Side-chain swaps in a nanobody designed against a MarR-type protein

The target was an HTH marR-type domain-containing protein from Actinomycetes: MGVCVTAKSREELADGIVLAMTDLAGALGRLNDLIAQRSGVGPTDLLCLHTLNRLGPSTAGVLSARLGRTTGAITQMIDRLQKAGFVRRRPNPEDRRSVVVEAVPEALARIAELYAGLDARSRALMAELSEEQLAAVHAFLVASHRIAVQEADAL

The starting nanobody, numbered sequentially along its chain, was: EVQLVESGGGVVQPGRSLRLSCAASGFTISNYDMHWVRQAPGKGLEWIGWINEEGNTNYNPSLKSLVTISRDDSTNTLYLQMNSLRAEDTAIYYCARGRQGFFGSNIEYWGKGTLVTVSS

All structures and binding effects described here were inferred by computation, not observed in experiments.

The first trial put tryptophan in place of Arg99 and isoleucine in place of Phe102, both in the binder's CDR3 loop. Arg99 had rested against the like-charged target Arg123. Phe102 had contacted target Leu28, Tyr115, Leu118, Asp119 and Ser122, with a backbone hydrogen bond to Asp119. The variant ranked far lower than the start and was dropped. It could not be placed reliably on the target, so no contacts explained the loss, and neither swap could be singled out.

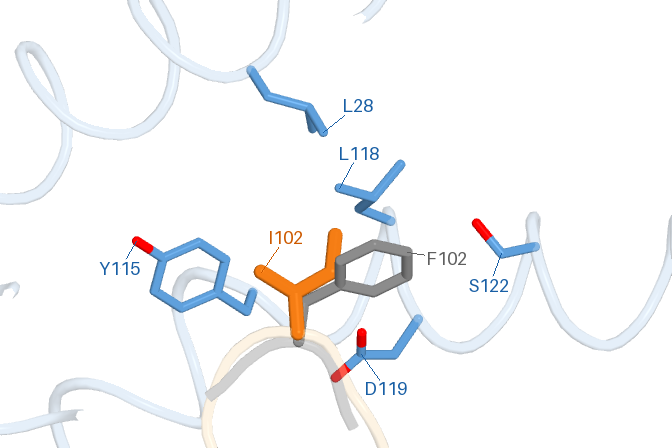
Isoleucine (orange) in place of binder Phe102 (gray), with target Leu28, Tyr115, Leu118, Asp119 and Ser122 in blue. These views use one predicted model apiece and draw its polar contacts as dashes; the description keeps to bonds found in a majority of the models.

The second trial placed glutamate in place of CDR3 Asn106, which had formed a hydrogen bond with target Asp119. Predicted binding was essentially unchanged, and the start remained the current lead. Glu106 brought its negative charge near Asp119, and two contacts elsewhere disappeared. New backbone hydrogen bonds from binder Gly104 and Ser105 to target His50 and Asn53 may have compensated.

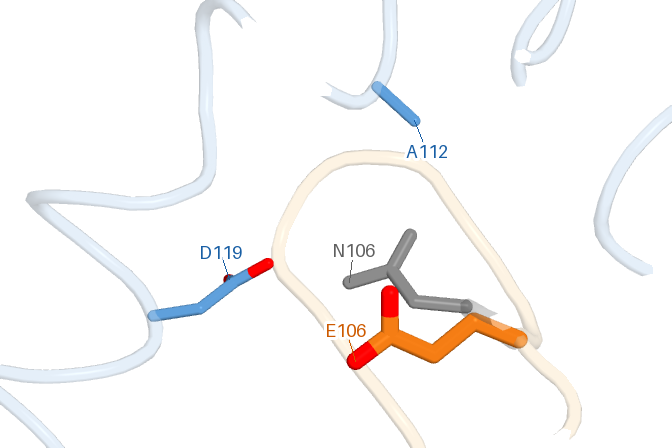
Glutamate in place of binder Asn106, with target Ala112 and Asp119.

The third trial combined glutamate in place of Asn106 with leucine in place of Phe103. This CDR3 ring had sat among target Leu49, His50, Asn53, Leu108, Ile111, Ala112 and Tyr115, a largely hydrophobic pocket formed by helices. The pair was computed to be unfavorable and was not kept. Leu103 lost the packing against Leu49 and Asn53, while Glu106 lay against target Ala112. Since glutamate alone had been neutral, leucine was the likelier cause, perhaps because it filled less of the pocket.

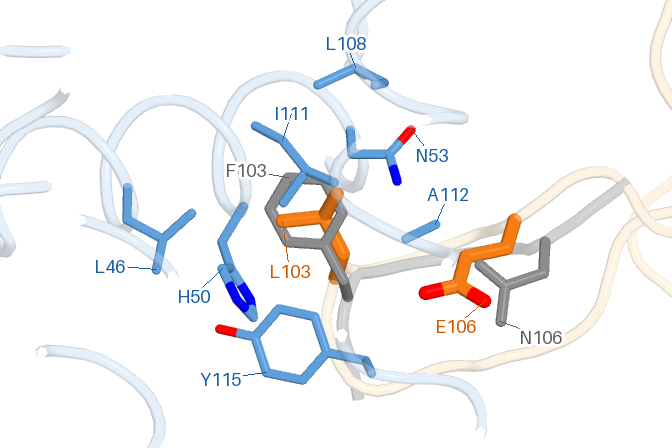
Leucine in place of binder Phe103 and glutamate in place of Asn106, with target residues including His50, Asn53, Ala112 and Tyr115.

The fourth trial introduced alanine in place of Gly98 and leucine in place of Gly101, again in CDR3. Gly98 had made no lasting contact with the target, and Gly101 had only grazed target Asp119. The design ranked higher and became the current lead, carrying both swaps forward. Leu101 packed against Asp119, whereas Ala98 stayed out of contact. Binder Glu46 lost a salt bridge to target Arg90, and binder Phe103 a backbone hydrogen bond to target Asn53. Extra packing, or a loop stiffened by replacing two glycines, may have outweighed these losses, but the swaps were not tested separately.

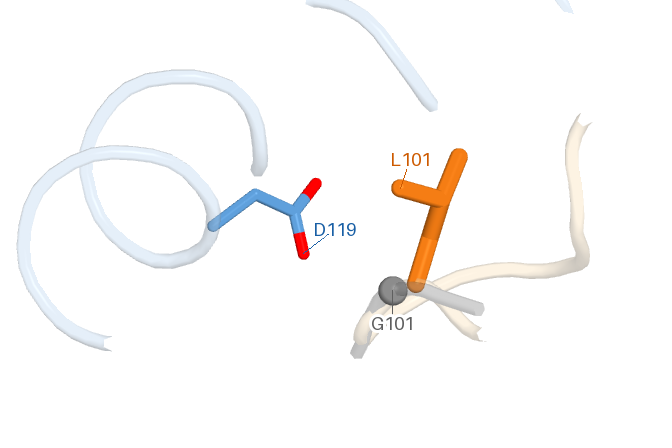
Leucine in place of binder Gly101, with target Asp119.

In the fifth trial, methionine stood in place of binder Phe103, whose pocket contacts now also included target Leu46. This swap was predicted to weaken binding and was discarded. Met103 still touched target Leu46, His50, Ile111, Ala112 and Tyr115, but not Leu49, Asn53 or Leu108. Although hydrophobic, its slender, flexible chain probably could not cover the same surface as a flat ring.

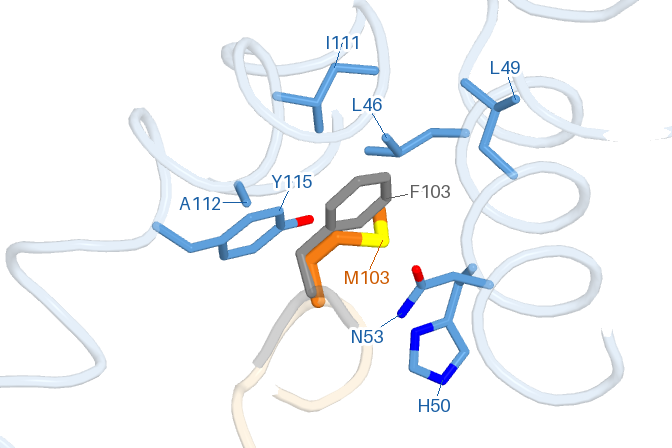
Methionine in place of binder Phe103, with target residues including Leu46, Leu49, His50 and Tyr115.

The sixth trial tested tyrosine in place of Phe103, adding a hydroxyl to the binder's ring in the same pocket. It ranked lower than the current lead, so phenylalanine stayed. Tyr103 formed hydrogen bonds to the backbone of target Leu46 and His50 but lost contact with Asn53, Leu108 and Ala112. The new bonds apparently did not repay the lost packing and the cost of burying a polar group.

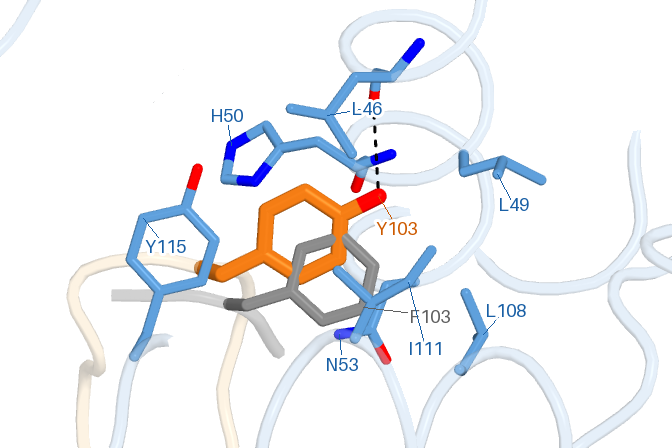
Tyrosine in place of binder Phe103, with target residues including Leu46, His50, Asn53 and Leu108.

The seventh trial, in CDR2, put aspartate in place of Asn58. The asparagine had hydrogen-bonded to the backbone of target Leu55 and touched the adjoining loop at Gly56 and Pro57. The swap was computed to be roughly neutral and was not adopted. Asp58 retained only the Pro57 contact and lay near the like-charged target Glu102, while binder Lys64 approached target Arg90. This tolerance suggested that the original hydrogen bond contributed little.

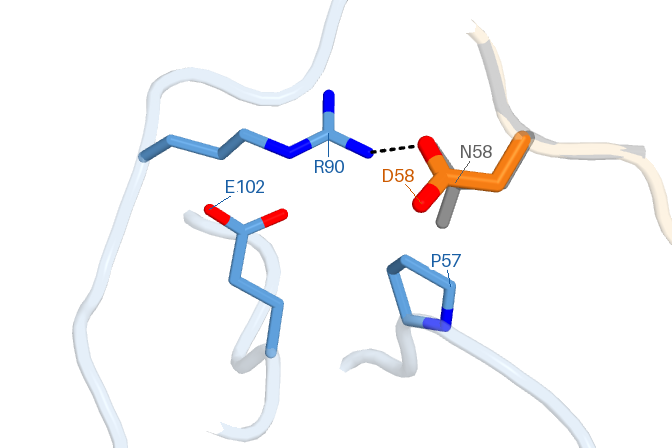
Aspartate in place of binder Asn58, with the earlier binder overlaid on the new pose beside target Pro57, Arg90 and Glu102.

The eighth trial paired serine in place of Gln100 with arginine in place of Phe102 in CDR3. The backbone of Gln100 had bonded to target Arg123, and Phe102 had lain along the target helix bearing Tyr115, Leu118, Asp119 and Ser122. Together the swaps were predicted to weaken binding, and both were dropped. Ser100 made no stable contact, Arg102 packed against only Tyr115 and Leu118, and binder Leu101 left Asp119. The loop gained backbone hydrogen bonds to target His50 and Asn53, but these seemingly did not replace its hold on the helix. Either swap could have been responsible.

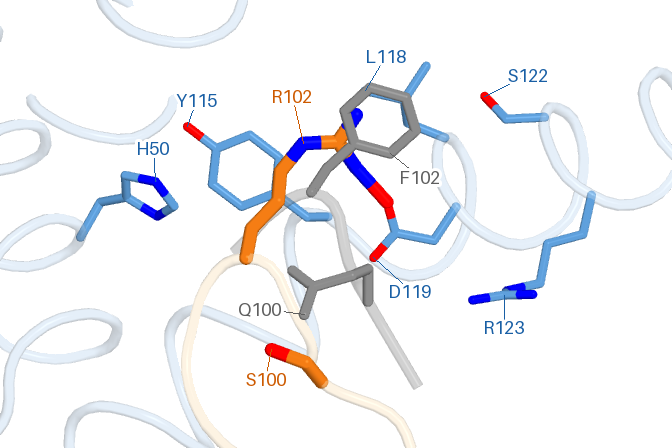
Arginine in place of binder Phe102 and serine in place of Gln100, with target His50, Tyr115, Leu118, Asp119, Ser122 and Arg123.

The ninth trial set lysine in place of Asp33, a CDR1 residue with no persistent target contact. The swap was computed to be favorable and joined Ala98 and Leu101 in the current lead. Lys33 donated a hydrogen bond to the backbone of target Asn53. Its long side chain, ending in an amine, plausibly reached a partner that the short, acidic aspartate could not use.

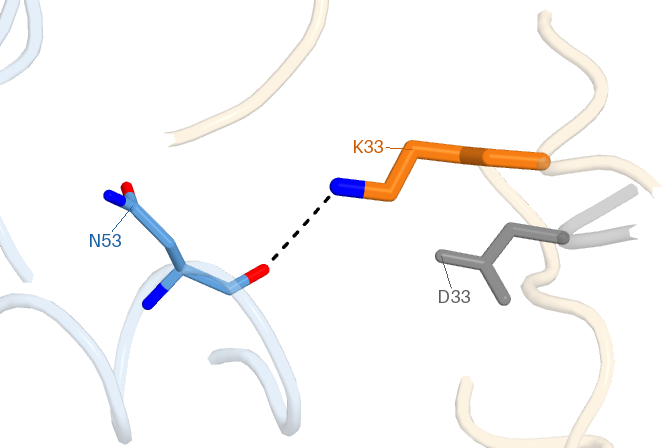
Lysine in place of binder Asp33, with target Asn53.

The tenth trial put arginine in place of binder Phe103, which still occupied the pocket running from target Leu46 to Tyr115. Predicted binding weakened greatly, and the swap was rejected. No trustworthy bound arrangement emerged, so there were no new contacts to interpret. The cost of burying a charge among mostly nonpolar side chains was a likely reason.

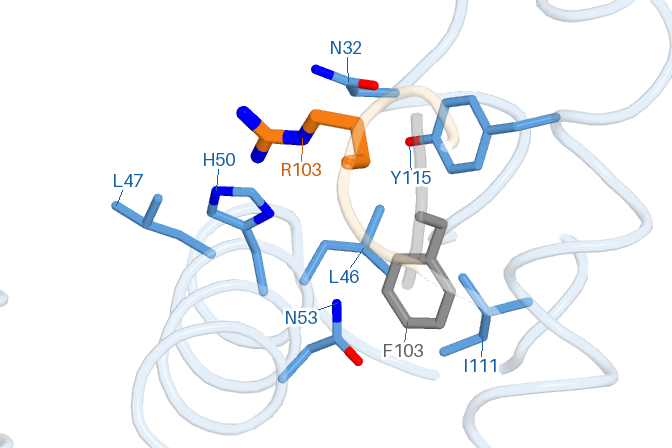
Arginine in place of binder Phe103, with target residues including Leu46, His50, Ile111 and Tyr115.

The eleventh trial used aspartate in place of Glu53, a CDR2 residue that had not consistently touched the target. This design ranked higher and took over as the current lead. Asp53 formed a salt bridge with target Arg54, and the neighboring binder Glu54 now packed against that arginine. Because the charge was unchanged, the gain probably came from the shorter side chain positioning its carboxylate better.

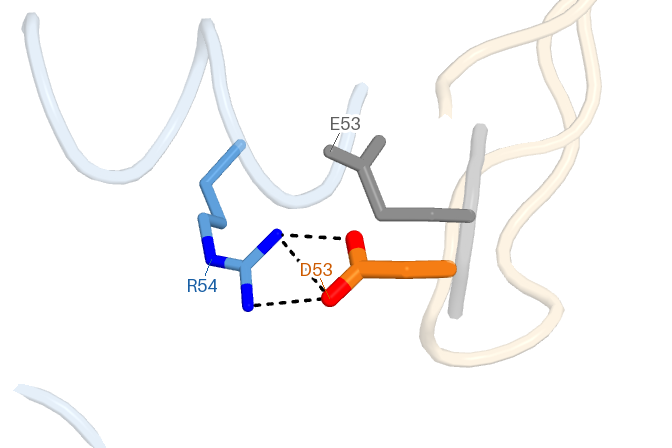
Aspartate in place of binder Glu53, with target Arg54.

The twelfth trial combined phenylalanine in place of binder Glu54 with isoleucine in place of binder Phe103. Glu54 had formed salt bridges with target Arg54 and Arg66, and Phe103 had kept its full set of pocket contacts. The combination ranked lower and was set aside. Phe54 exchanged the salt bridges for packing against target Arg54 and Leu55, while Ile103 did not reach target Leu46 or Leu49. This trial alone could not show which change mattered.

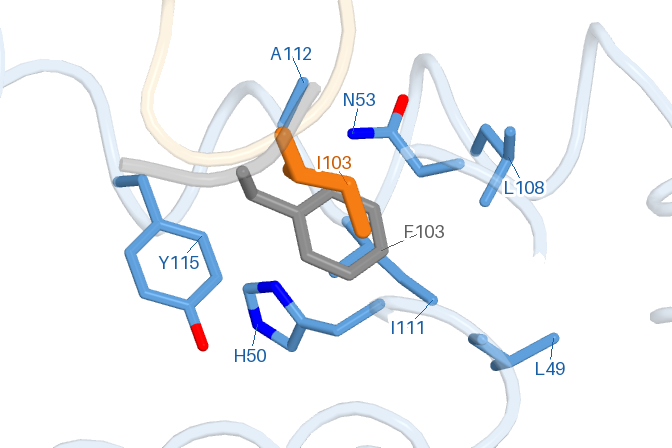
Isoleucine in place of binder Phe103, with target residues including Leu49, His50, Ile111 and Tyr115.

The thirteenth trial placed arginine in place of binder Glu54, the salt-bridge partner of target Arg54 and Arg66. The swap was computed to be unfavorable, leaving the current lead unchanged. The new arginine still touched target Arg54 but brought a positive charge close to both target arginines, making repulsion the probable cause.

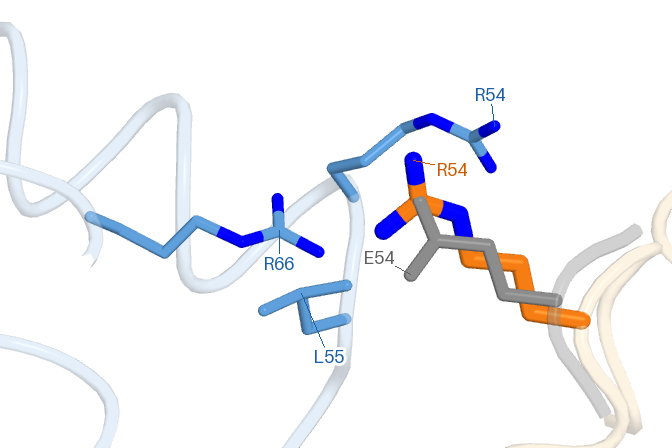
Arginine in place of binder Glu54, with target Arg54, Leu55 and Arg66.

The fourteenth trial examined tyrosine in place of binder Phe102, which had contacted target Tyr115, Leu118, Asp119 and Ser122. The variant ranked about level with the current lead and was not carried forward. Tyr102 preserved those contacts and added a hydrogen bond to Ser122 and a backbone hydrogen bond to target His50. This site seemed to have room for a hydroxyl, though bonding to the target may merely have replaced bonding to water.

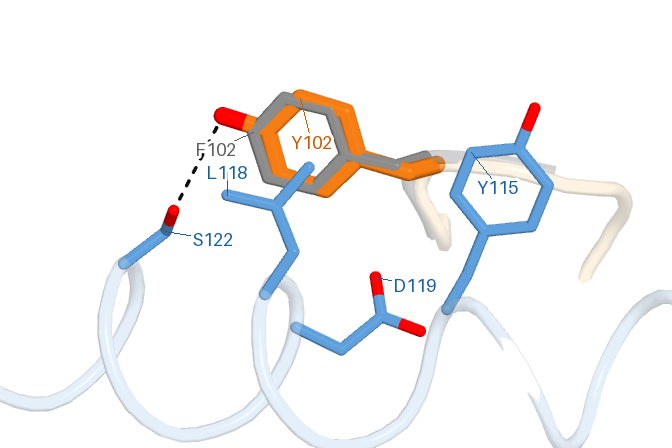
Tyrosine in place of binder Phe102, with target Tyr115, Leu118, Asp119 and Ser122.

The fifteenth trial tested isoleucine in place of binder Phe103 by itself, removing the ring from its pocket between the target helices. The design ranked far lower and was discarded. Ile103 again missed target Leu46 and Leu49. Binder Gly104 gained a backbone hydrogen bond to target Asn53, but binder Lys33 lost its bond to that residue, and binder Phe102 left target Ser122. The short, branched side chain probably underfilled the pocket and disturbed nearby contacts. The milder loss in the twelfth trial hinted that Phe54 had partly offset this effect.

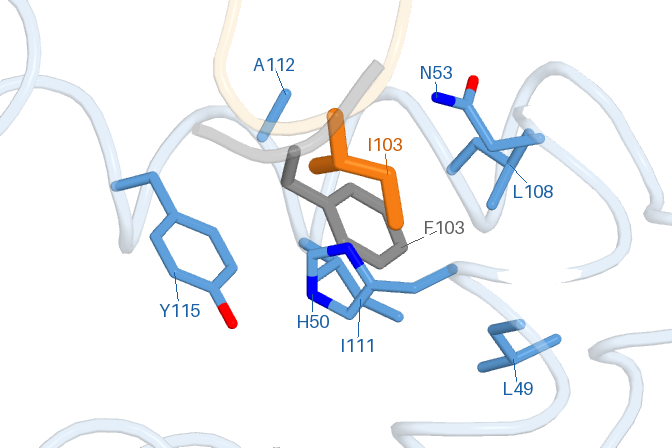
Isoleucine alone in place of binder Phe103, with target residues including Leu49, Asn53, Leu108 and Tyr115.

The best design overall came from the eleventh trial and carried Lys33, Asp53, Ala98 and Leu101. It ranked far higher than the start, and its interface was predicted with moderate confidence. Its sequence was: EVQLVESGGGVVQPGRSLRLSCAASGFTISNYKMHWVRQAPGKGLEWIGWINDEGNTNYNPSLKSLVTISRDDSTNTLYLQMNSLRAEDTAIYYCARARQLFFGSNIEYWGKGTLVTVSS

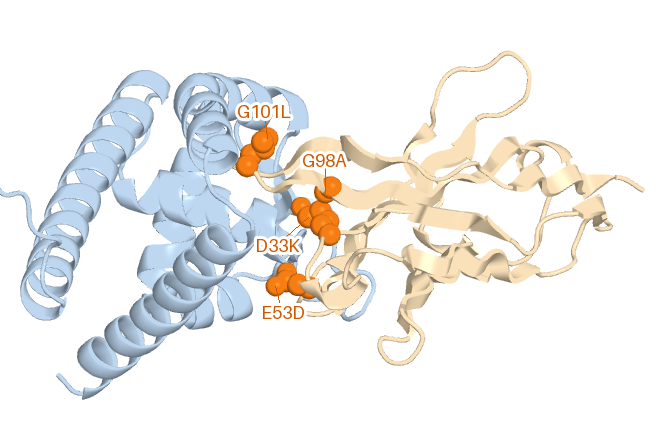
The final complex, with the target pale blue, the binder pale orange and the side chains that differ from the start as orange spheres.

Taken together, the predictions favored a binder anchored by CDR3. Binder position 103 needed phenylalanine in the pocket lined by target Leu46, Leu49, His50, Asn53, Leu108, Ile111, Ala112 and Tyr115; designs with leucine, isoleucine, methionine, tyrosine or arginine there all ranked lower. Position 102 suited an aromatic ring, either phenylalanine or tyrosine, along the target helix from Tyr115 to Ser122, although the nonaromatic alternatives were tested only alongside other swaps. Alanine at 98 and leucine at 101 were favored as a pair over glycines.

Beyond CDR3, the predictions favored lysine at binder position 33, reaching the backbone of target Asn53, and aspartate at 53, pairing with target Arg54. Glutamate at 54 complemented target Arg54 and Arg66, although its salt bridges were not shown to be essential, and acids at 58 or 106 brought no gain. The main things to avoid were an underfilled hydrophobic pocket, a polar or charged group inside it, and a positive charge facing those two target arginines.